Researcher: The binder covers a patch on the C-terminal region of a Bacteroidales TonB protein, where a helical stretch and nearby loops present aromatic, aliphatic and positively charged side chains.

The target sequence is MAAFCISVGLMAQNARHFPQADGERARYNVQIDFRKVYISGICMMLNDGGAVNCCVFNEFGVPAISYTYNIATGKLKIVSIIGKMNRWYIKKMIKRDLAQLMSVLQKDGDGEYTNSRVGVKYSFTILNDTDNGTSE

The starting binder is DEEFERVLIILESYYEEPGDVSLEEVIKEIVNLSGGSEKEIEKYKKRIEELGVELKEKFLKILDEVAEKIKKQ

Modelled complex:
Amino acid sequence: MAAFCISVGLMAQNARHFPQADGERARYNVQIDFRKVYISGICMMLNDGGAVNCCVFNEFGVPAISYTYNIATGKLKIVSIIGKMNRWYIKKMIKRDLAQLMSVLQKDGDGEYTNSRVGVKYSFTILNDTDNGTSE
Amino acid sequence: DEEFERVLIILESYYEEPGDVSLEEVIKEIVNLSGGSEKEIEKYKKRIEELGVELKEKFLKILDEVAEKIKKQ
Repeated sequence: MAAFCISVGLMAQNARHFPQADGERARYNVQIDFRKVYISGICMMLNDGGAVNCCVFNEFGVPAISYTYNIATGKLKIVSIIGKMNRWYIKKMIKRDLAQLMSVLQKDGDGEYTNSRVGVKYSFTILNDTDNGTSE
Repeated sequence: DEEFERVLIILESYYEEPGDVSLEEVIKEIVNLSGGSEKEIEKYKKRIEELGVELKEKFLKILDEVAEKIKKQ
């Protein structure tokens, strides 16, 4: 269900960095390449007490991956995943790879992670916007 | 071609944490992806050898077990 993801998208101004403090939000452009199959879209993030709630929307606006990342432990938990990707081996890979990527984003802003063992590349680029959710 | 990418992900994921799923489930999934075709399994083995993955010998051993299961069917 996308209710969690929609709530994240309706709130206040997004940070220009990984949301490390409670209540911070951020948006990233996302590209995930599985050789010939990919996700292109946006990840919306909200820090809730050190647990960063994240939802990746594909280019059609459909939630593809929802997960939480715990800043203190570095552990990632997949909350939901679109049916085409809902296979144990895909979830296991994504869980591990996204946790590594979140660690990179915390330190550097934008981030890339490549799982060279299976040829999967992840790219999150911070969306710098000035929209604070008011009508323009 | 997409099938091999999934086979590779299965094999890598299995050896990262073997206790999560049984070897029988791994073999069953690969049989399904191959369509029960020994020819497809031989193709996967050749591609594993070409890639030079770290766990090559272990992956090839599992693919041999997959081929054996297909023969028994």

How do they meet?

Modeller: Mainly through binder helix 1, which lies against the target's helical W88, Y89, I90, K92, M93 and R96 and its loop residues R35, R117 and V118. The following binder loop and helix 2 also reach that helical stretch. All structures and outcomes here are computed predictions, untested by experiment. Each mutant is compared with the incumbent, the best design so far.

Researcher: What happens with L8K and V21M?

Modeller: The pair is predicted to weaken binding greatly. Binder L8 in helix 1 rests on target V118, and loop residue V21 on target W88, but the mutant has no reliable placement. Lysine may suit a greasy contact near arginines poorly, though either mutation could be responsible.

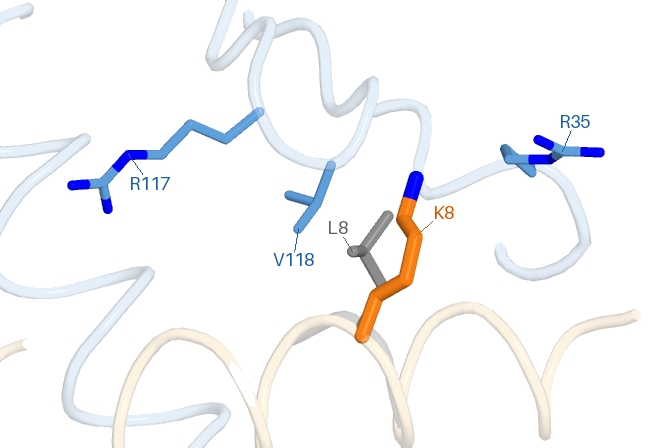
L8K beside target R35, R117 and V118, with the old side chain gray, the new one orange and target residues blue. In every panel, a dashed line is a polar contact in that particular model; the discussion ignores those that don't recur across predictions.

Researcher: And E5S, early in helix 1?

Modeller: It ranks worse. The glutamate lies against target R35, whereas the serine touches target F34 instead. That exchange alone does not clearly explain the decline.

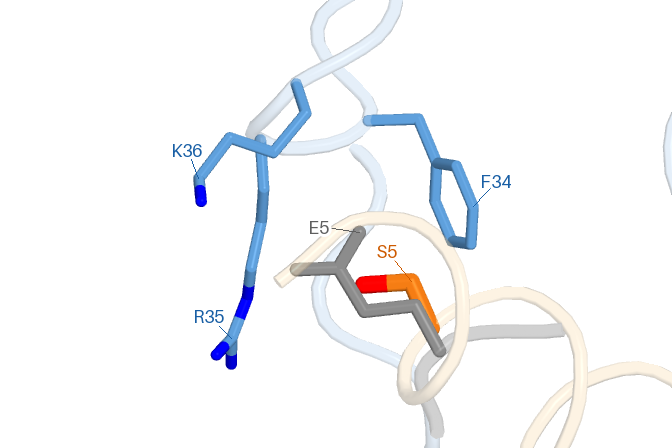
E5S with target F34, R35 and K36.

Researcher: What does S13D do?

Modeller: The modelled interface deteriorates sharply. Binder S13, in helix 1, sits against target W88 and makes a backbone hydrogen bond to target K92. With aspartate, no dependable pose emerges. Despite the positive residues nearby, a carboxylate probably costs too much to bury beside the tryptophan.

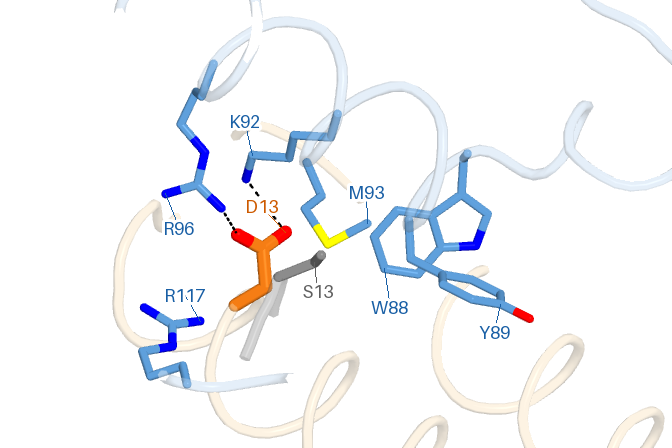
S13D among target W88, Y89, K92, M93, R96 and R117.

Researcher: How about I9R, E12D and V26K together?

Modeller: They come out far behind in the prediction, with the binder's position uncertain. In the incumbent, I9 nestles among target Y89, I90, M93 and V118, E12 lies on target R117 and V118, and V26 in helix 2 grazes target W88. Arginine in that hydrophobic cluster is a plausible cause, but is not isolated here.

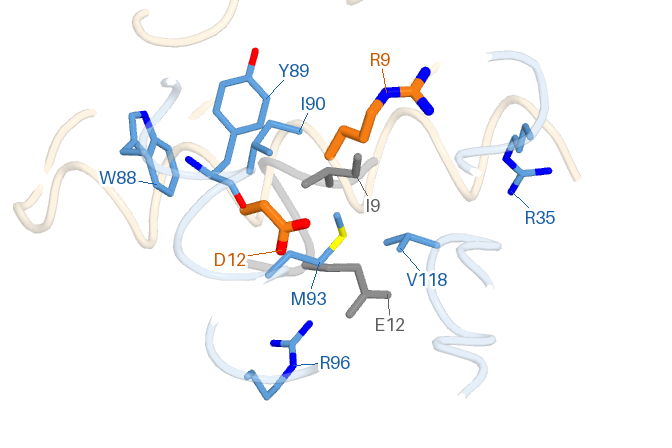
I9R and E12D, overlaid on the earlier design's pose, with target R35, W88, Y89, I90, M93, R96 and V118.

Researcher: What of L8A, I9M and E29L?

Modeller: This mutant is predicted to impair binding severely, and it cannot be placed with confidence. Alanine shortens the side chain facing target V118, methionine makes position 9 more flexible, and leucine replaces the helix 2 glutamate resting on target Y89. All are nonpolar, so greasiness alone does not seem sufficient.

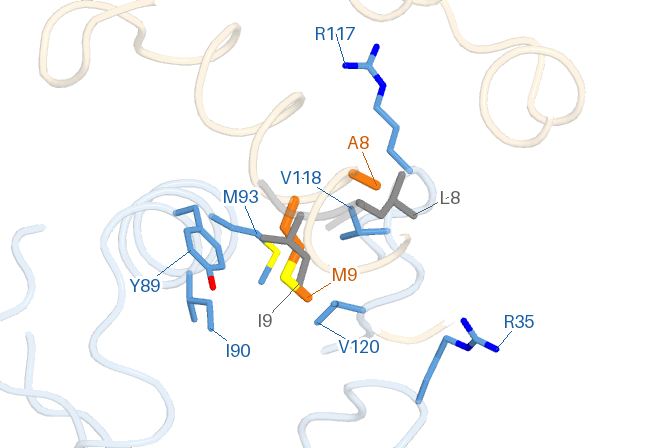
I9M and L8A with target R35, Y89, I90, M93, R117, V118 and V120.

Researcher: And E5L with R6N?

Modeller: The ranking is essentially unchanged, so the incumbent stays. Binder L5 keeps the contact with target R35 and adds V118. In the same helix, N6 still touches target Y89 but loses arginine's hydrogen bond to it, along with the like-charge approach to target R87. Binder S13 also gains contact with target K92. Gains and losses may cancel.

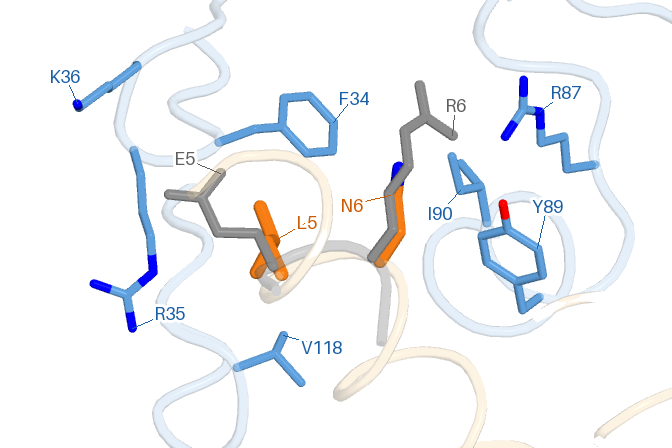
R6N and E5L with target F34, R35, K36, R87, Y89, I90 and V118.

Researcher: What follows from E5D, Y14R and D20R?

Modeller: A much worse ranking, with no trustworthy pose. Binder E5 touches target R35, Y14 in helix 1 has no steady partner, and loop residue D20 forms a salt bridge with target K92. Reversing that last charge could turn attraction into repulsion, although the other mutations may contribute.

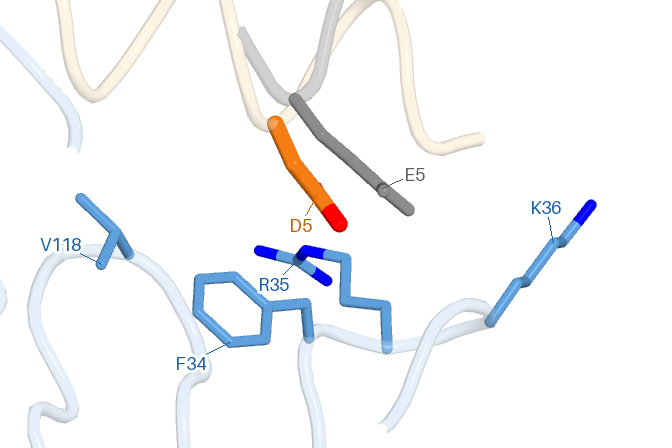
E5D, overlaid on the earlier design's pose, with target F34, R35, K36 and V118.

Researcher: How do R6L and S34A fare?

Modeller: They are predicted to weaken binding, and the docking becomes uncertain. Leucine cannot reproduce the hydrogen bond from binder R6 to target Y89, while binder S34 in helix 2 has no regular target contact. Since the N6 mutant holds level without that bond, its loss is an incomplete explanation.

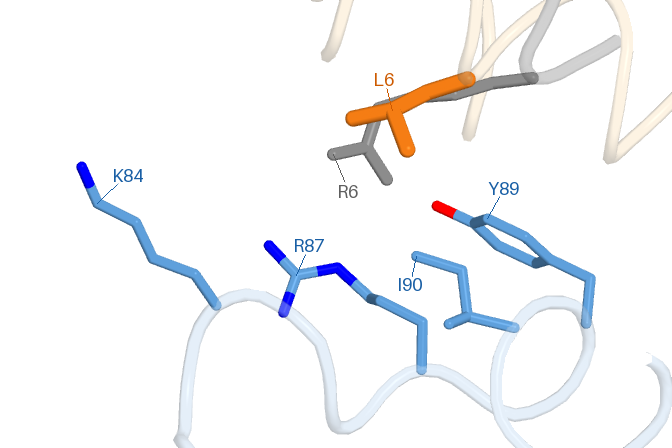
R6L with target K84, R87, Y89 and I90.

Researcher: What about D1N, V21P and E29S?

Modeller: The modelled interface deteriorates badly, leaving no credible pose. In the incumbent, terminal D1 just brushes target K36, V21 leans on target W88, and E29 on target Y89. Proline may distort the loop and serine may be too short, but their effects cannot be separated.

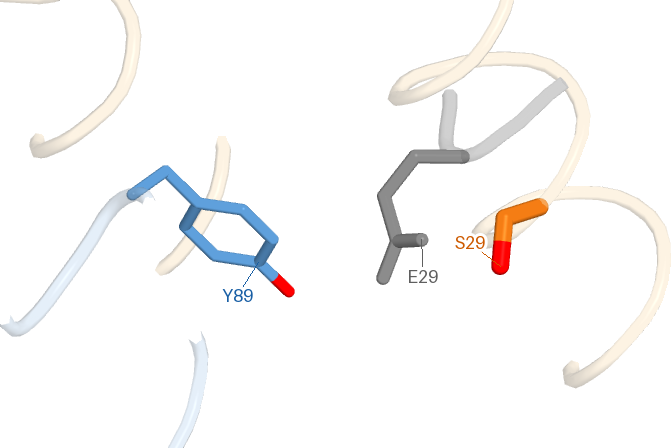
E29S beside target Y89.

Researcher: And E12D by itself?

Modeller: It is predicted to strengthen binding and joins the incumbent. Aspartate keeps the helix 1 contacts with target R117 and V118 and adds a salt bridge to R117. The shorter side chain apparently positions its charge better. This points to I9R or V26K as the trouble in the earlier triple mutant.

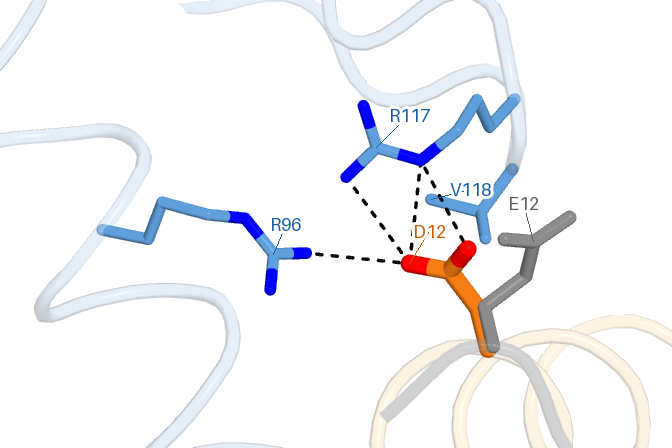
E12D with target R96, R117 and V118.

Researcher: What does E5S do on this background?

Modeller: Here it comes out ahead in the prediction and is kept. Where glutamate presses on target R35, serine only skims it, which does not explain the gain. The same mutation ranks worse alongside binder E12, so its effect seems to depend on context.

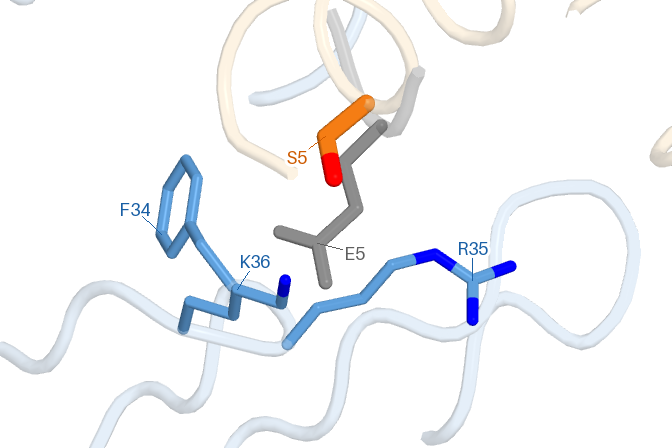
E5S in the D12 background, with target F34, R35 and K36.

Researcher: How does E2S with E29S compare?

Modeller: It ranks worse. Binder E2 in helix 1 has a salt bridge to target K84 in the incumbent, which serine cannot make. S29 leaves target Y89 and merely grazes W88. Binder R6 also loses a hydrogen bond to the target's K84 backbone, and binder E16 its contact with target R117. Either shortened side chain could be loosening the interface.

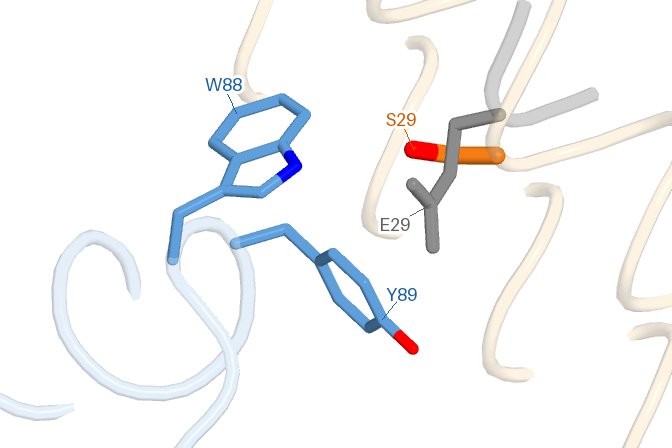
E29S with target W88 and Y89.

Researcher: And V53E, in a later binder loop?

Modeller: That is predicted to impair binding. Valine makes only glancing contact with target R117, and glutamate finds no steady partner, while binder E16 loses its contact with R117. An acid near an arginine need not form a salt bridge, though these small changes leave the cause unclear.

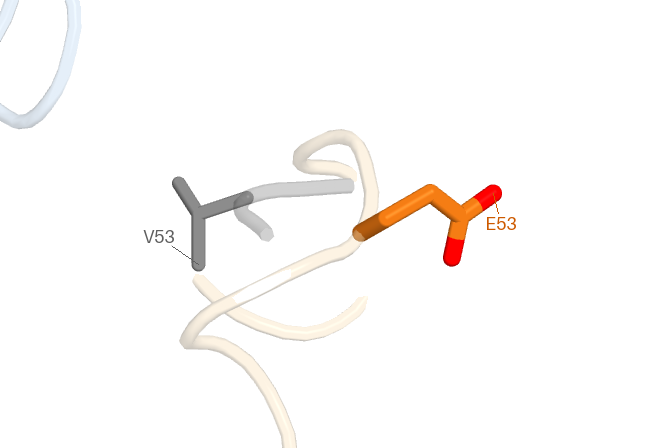
V53E, with the old binder overlaid on the new pose and no target residue near enough to draw.

Researcher: What happens with S5I, I9F and E16D, all in helix 1?

Modeller: The mutant falls far behind in the prediction. Binder I5 rests on target R35 and K36, and F9 retains isoleucine's partners while adding target V120. D16 stays on target R96, and its salt bridge moves there from R117. Binder L55 gains target R117, but R6 loses its bond to the target's K84 backbone. Added contacts need not mean a better fit, and the bulkier residues may be displacing the helix.

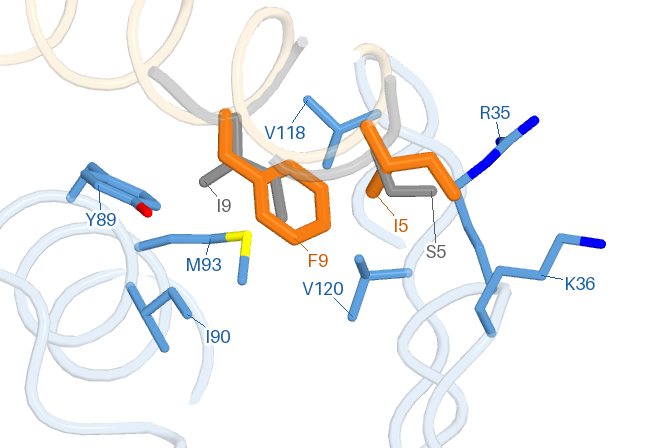
I9F and S5I with target R35, K36, Y89, I90, M93, V118 and V120.

Researcher: And S13G with V21A?

Modeller: They rank much worse. Binder G13 keeps the backbone hydrogen bond to target K92, but loses serine's packing against W88, Y89 and K92 and its bond to the Y89 backbone. A21 still touches target W88. Binder D20 now packs against target K92, while E16 leaves target R117. Thinner cover over the tryptophan, or glycine destabilizing the helix, could account for it.

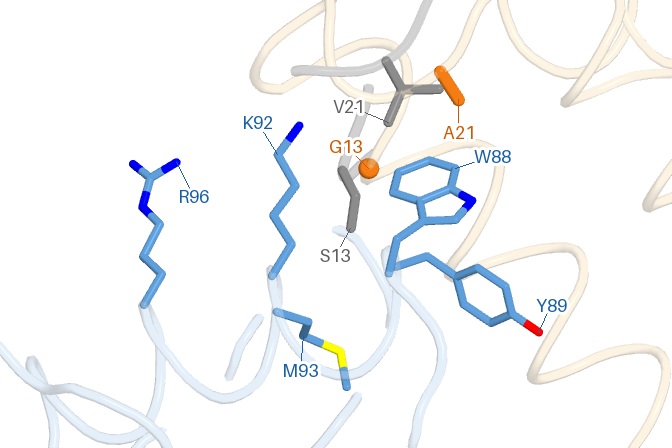
S13G and V21A with target W88, Y89, K92, M93 and R96.

Researcher: What about I10V, E25K and E40M?

Modeller: The modelled interface improves, and all three carry forward. Binder V10 in helix 1 keeps isoleucine's contacts with target W88 and Y89. In helix 2, K25 reaches W88, which E25 does not steadily do, while position 40 in helix 3 stays off the target. Binder E29 gains packing and a hydrogen bond with W88, and V21 reaches target K92, although S13 loses its Y89 contacts and its bond to K92. Fuller enclosure of the tryptophan may be the benefit, but no single mutation can take credit.

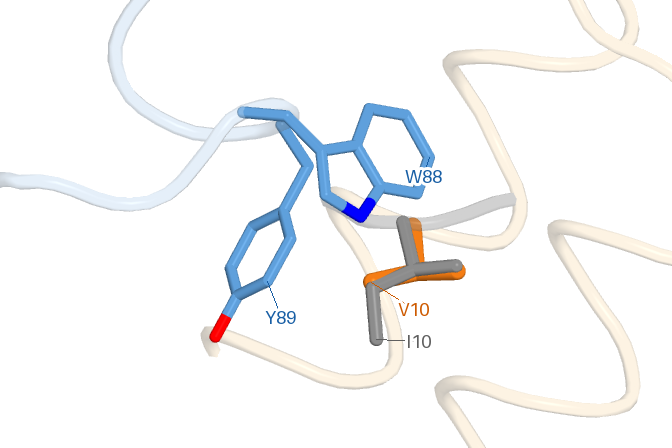
I10V with target W88 and Y89.

Researcher: And L8I with E16A?

Modeller: Together they are predicted to improve binding and become the incumbent. Binder I8 keeps target V118 and adds F34. A16 still touches target R96, giving up the salt bridge that E16 has there at this stage. Binder S5 and I9 also reach F34, with I9 gaining target I90 and leaving V118, and S13 no longer packs on target K92. Better hydrophobic packing around F34 plausibly outweighs the lost charge pair.

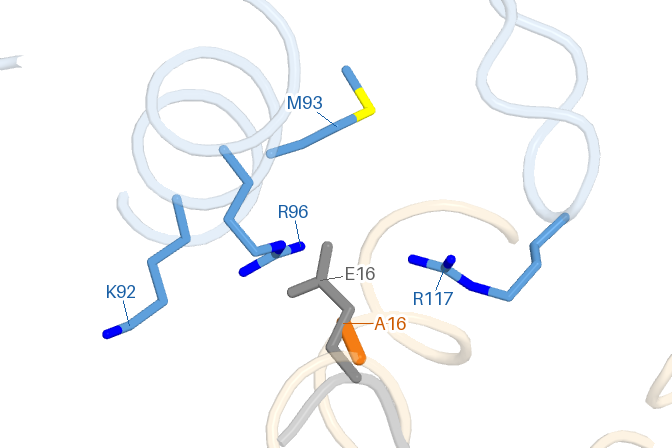
E16A with target K92, M93, R96 and R117.

Researcher: Which design is best overall?

Modeller: That last one, carrying E5S, L8I, I10V, E12D, E16A, E25K and E40M. It ranks far better than the start, with a confidently predicted interface.

Its sequence is DEEFSRVIIVLDSYYAEPGDVSLEKVIKEIVNLSGGSEKMIEKYKKRIEELGVELKEKFLKILDEVAEKIKKQ

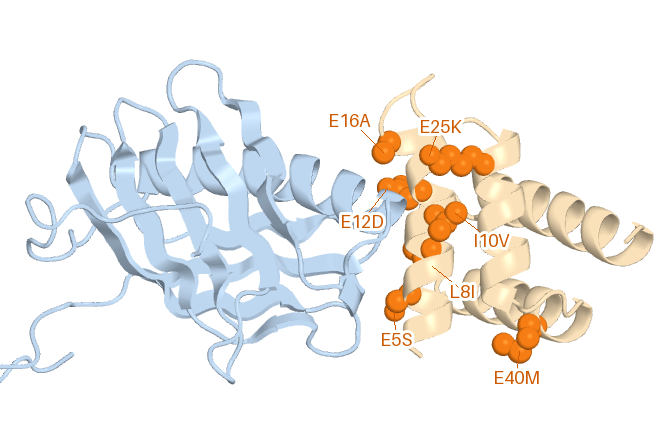
The whole final complex, with the target pale blue, the binder pale orange and side chains that differ from the start as orange spheres.

Researcher: So what does this target want from a binder?

Modeller: The predictions favor branched aliphatic residues in helix 1: I8 against target F34 and V118, I9 against F34, Y89, I90 and M93, and V10 against Y89. They also favor surrounding target W88 with binder S13, V21, K25 and E29, the last supplying a hydrogen bond. Around these, binder D12 and D20 pair with target R117 and K92, and R6 hydrogen-bonds to target Y89 and the K84 backbone. Small residues can serve at binder positions 5 and 16, depending on their neighbours.

The clearest thing to avoid is aspartate at binder position 13. Evidence from combined mutations also argues, less directly, against positive charge at 8, 9 or 20, replacing I9, glycine at 13, and shortening E29. Although this surface is positively charged, the predictions favor acids only where they can reach a partner without intruding on the hydrophobic contacts.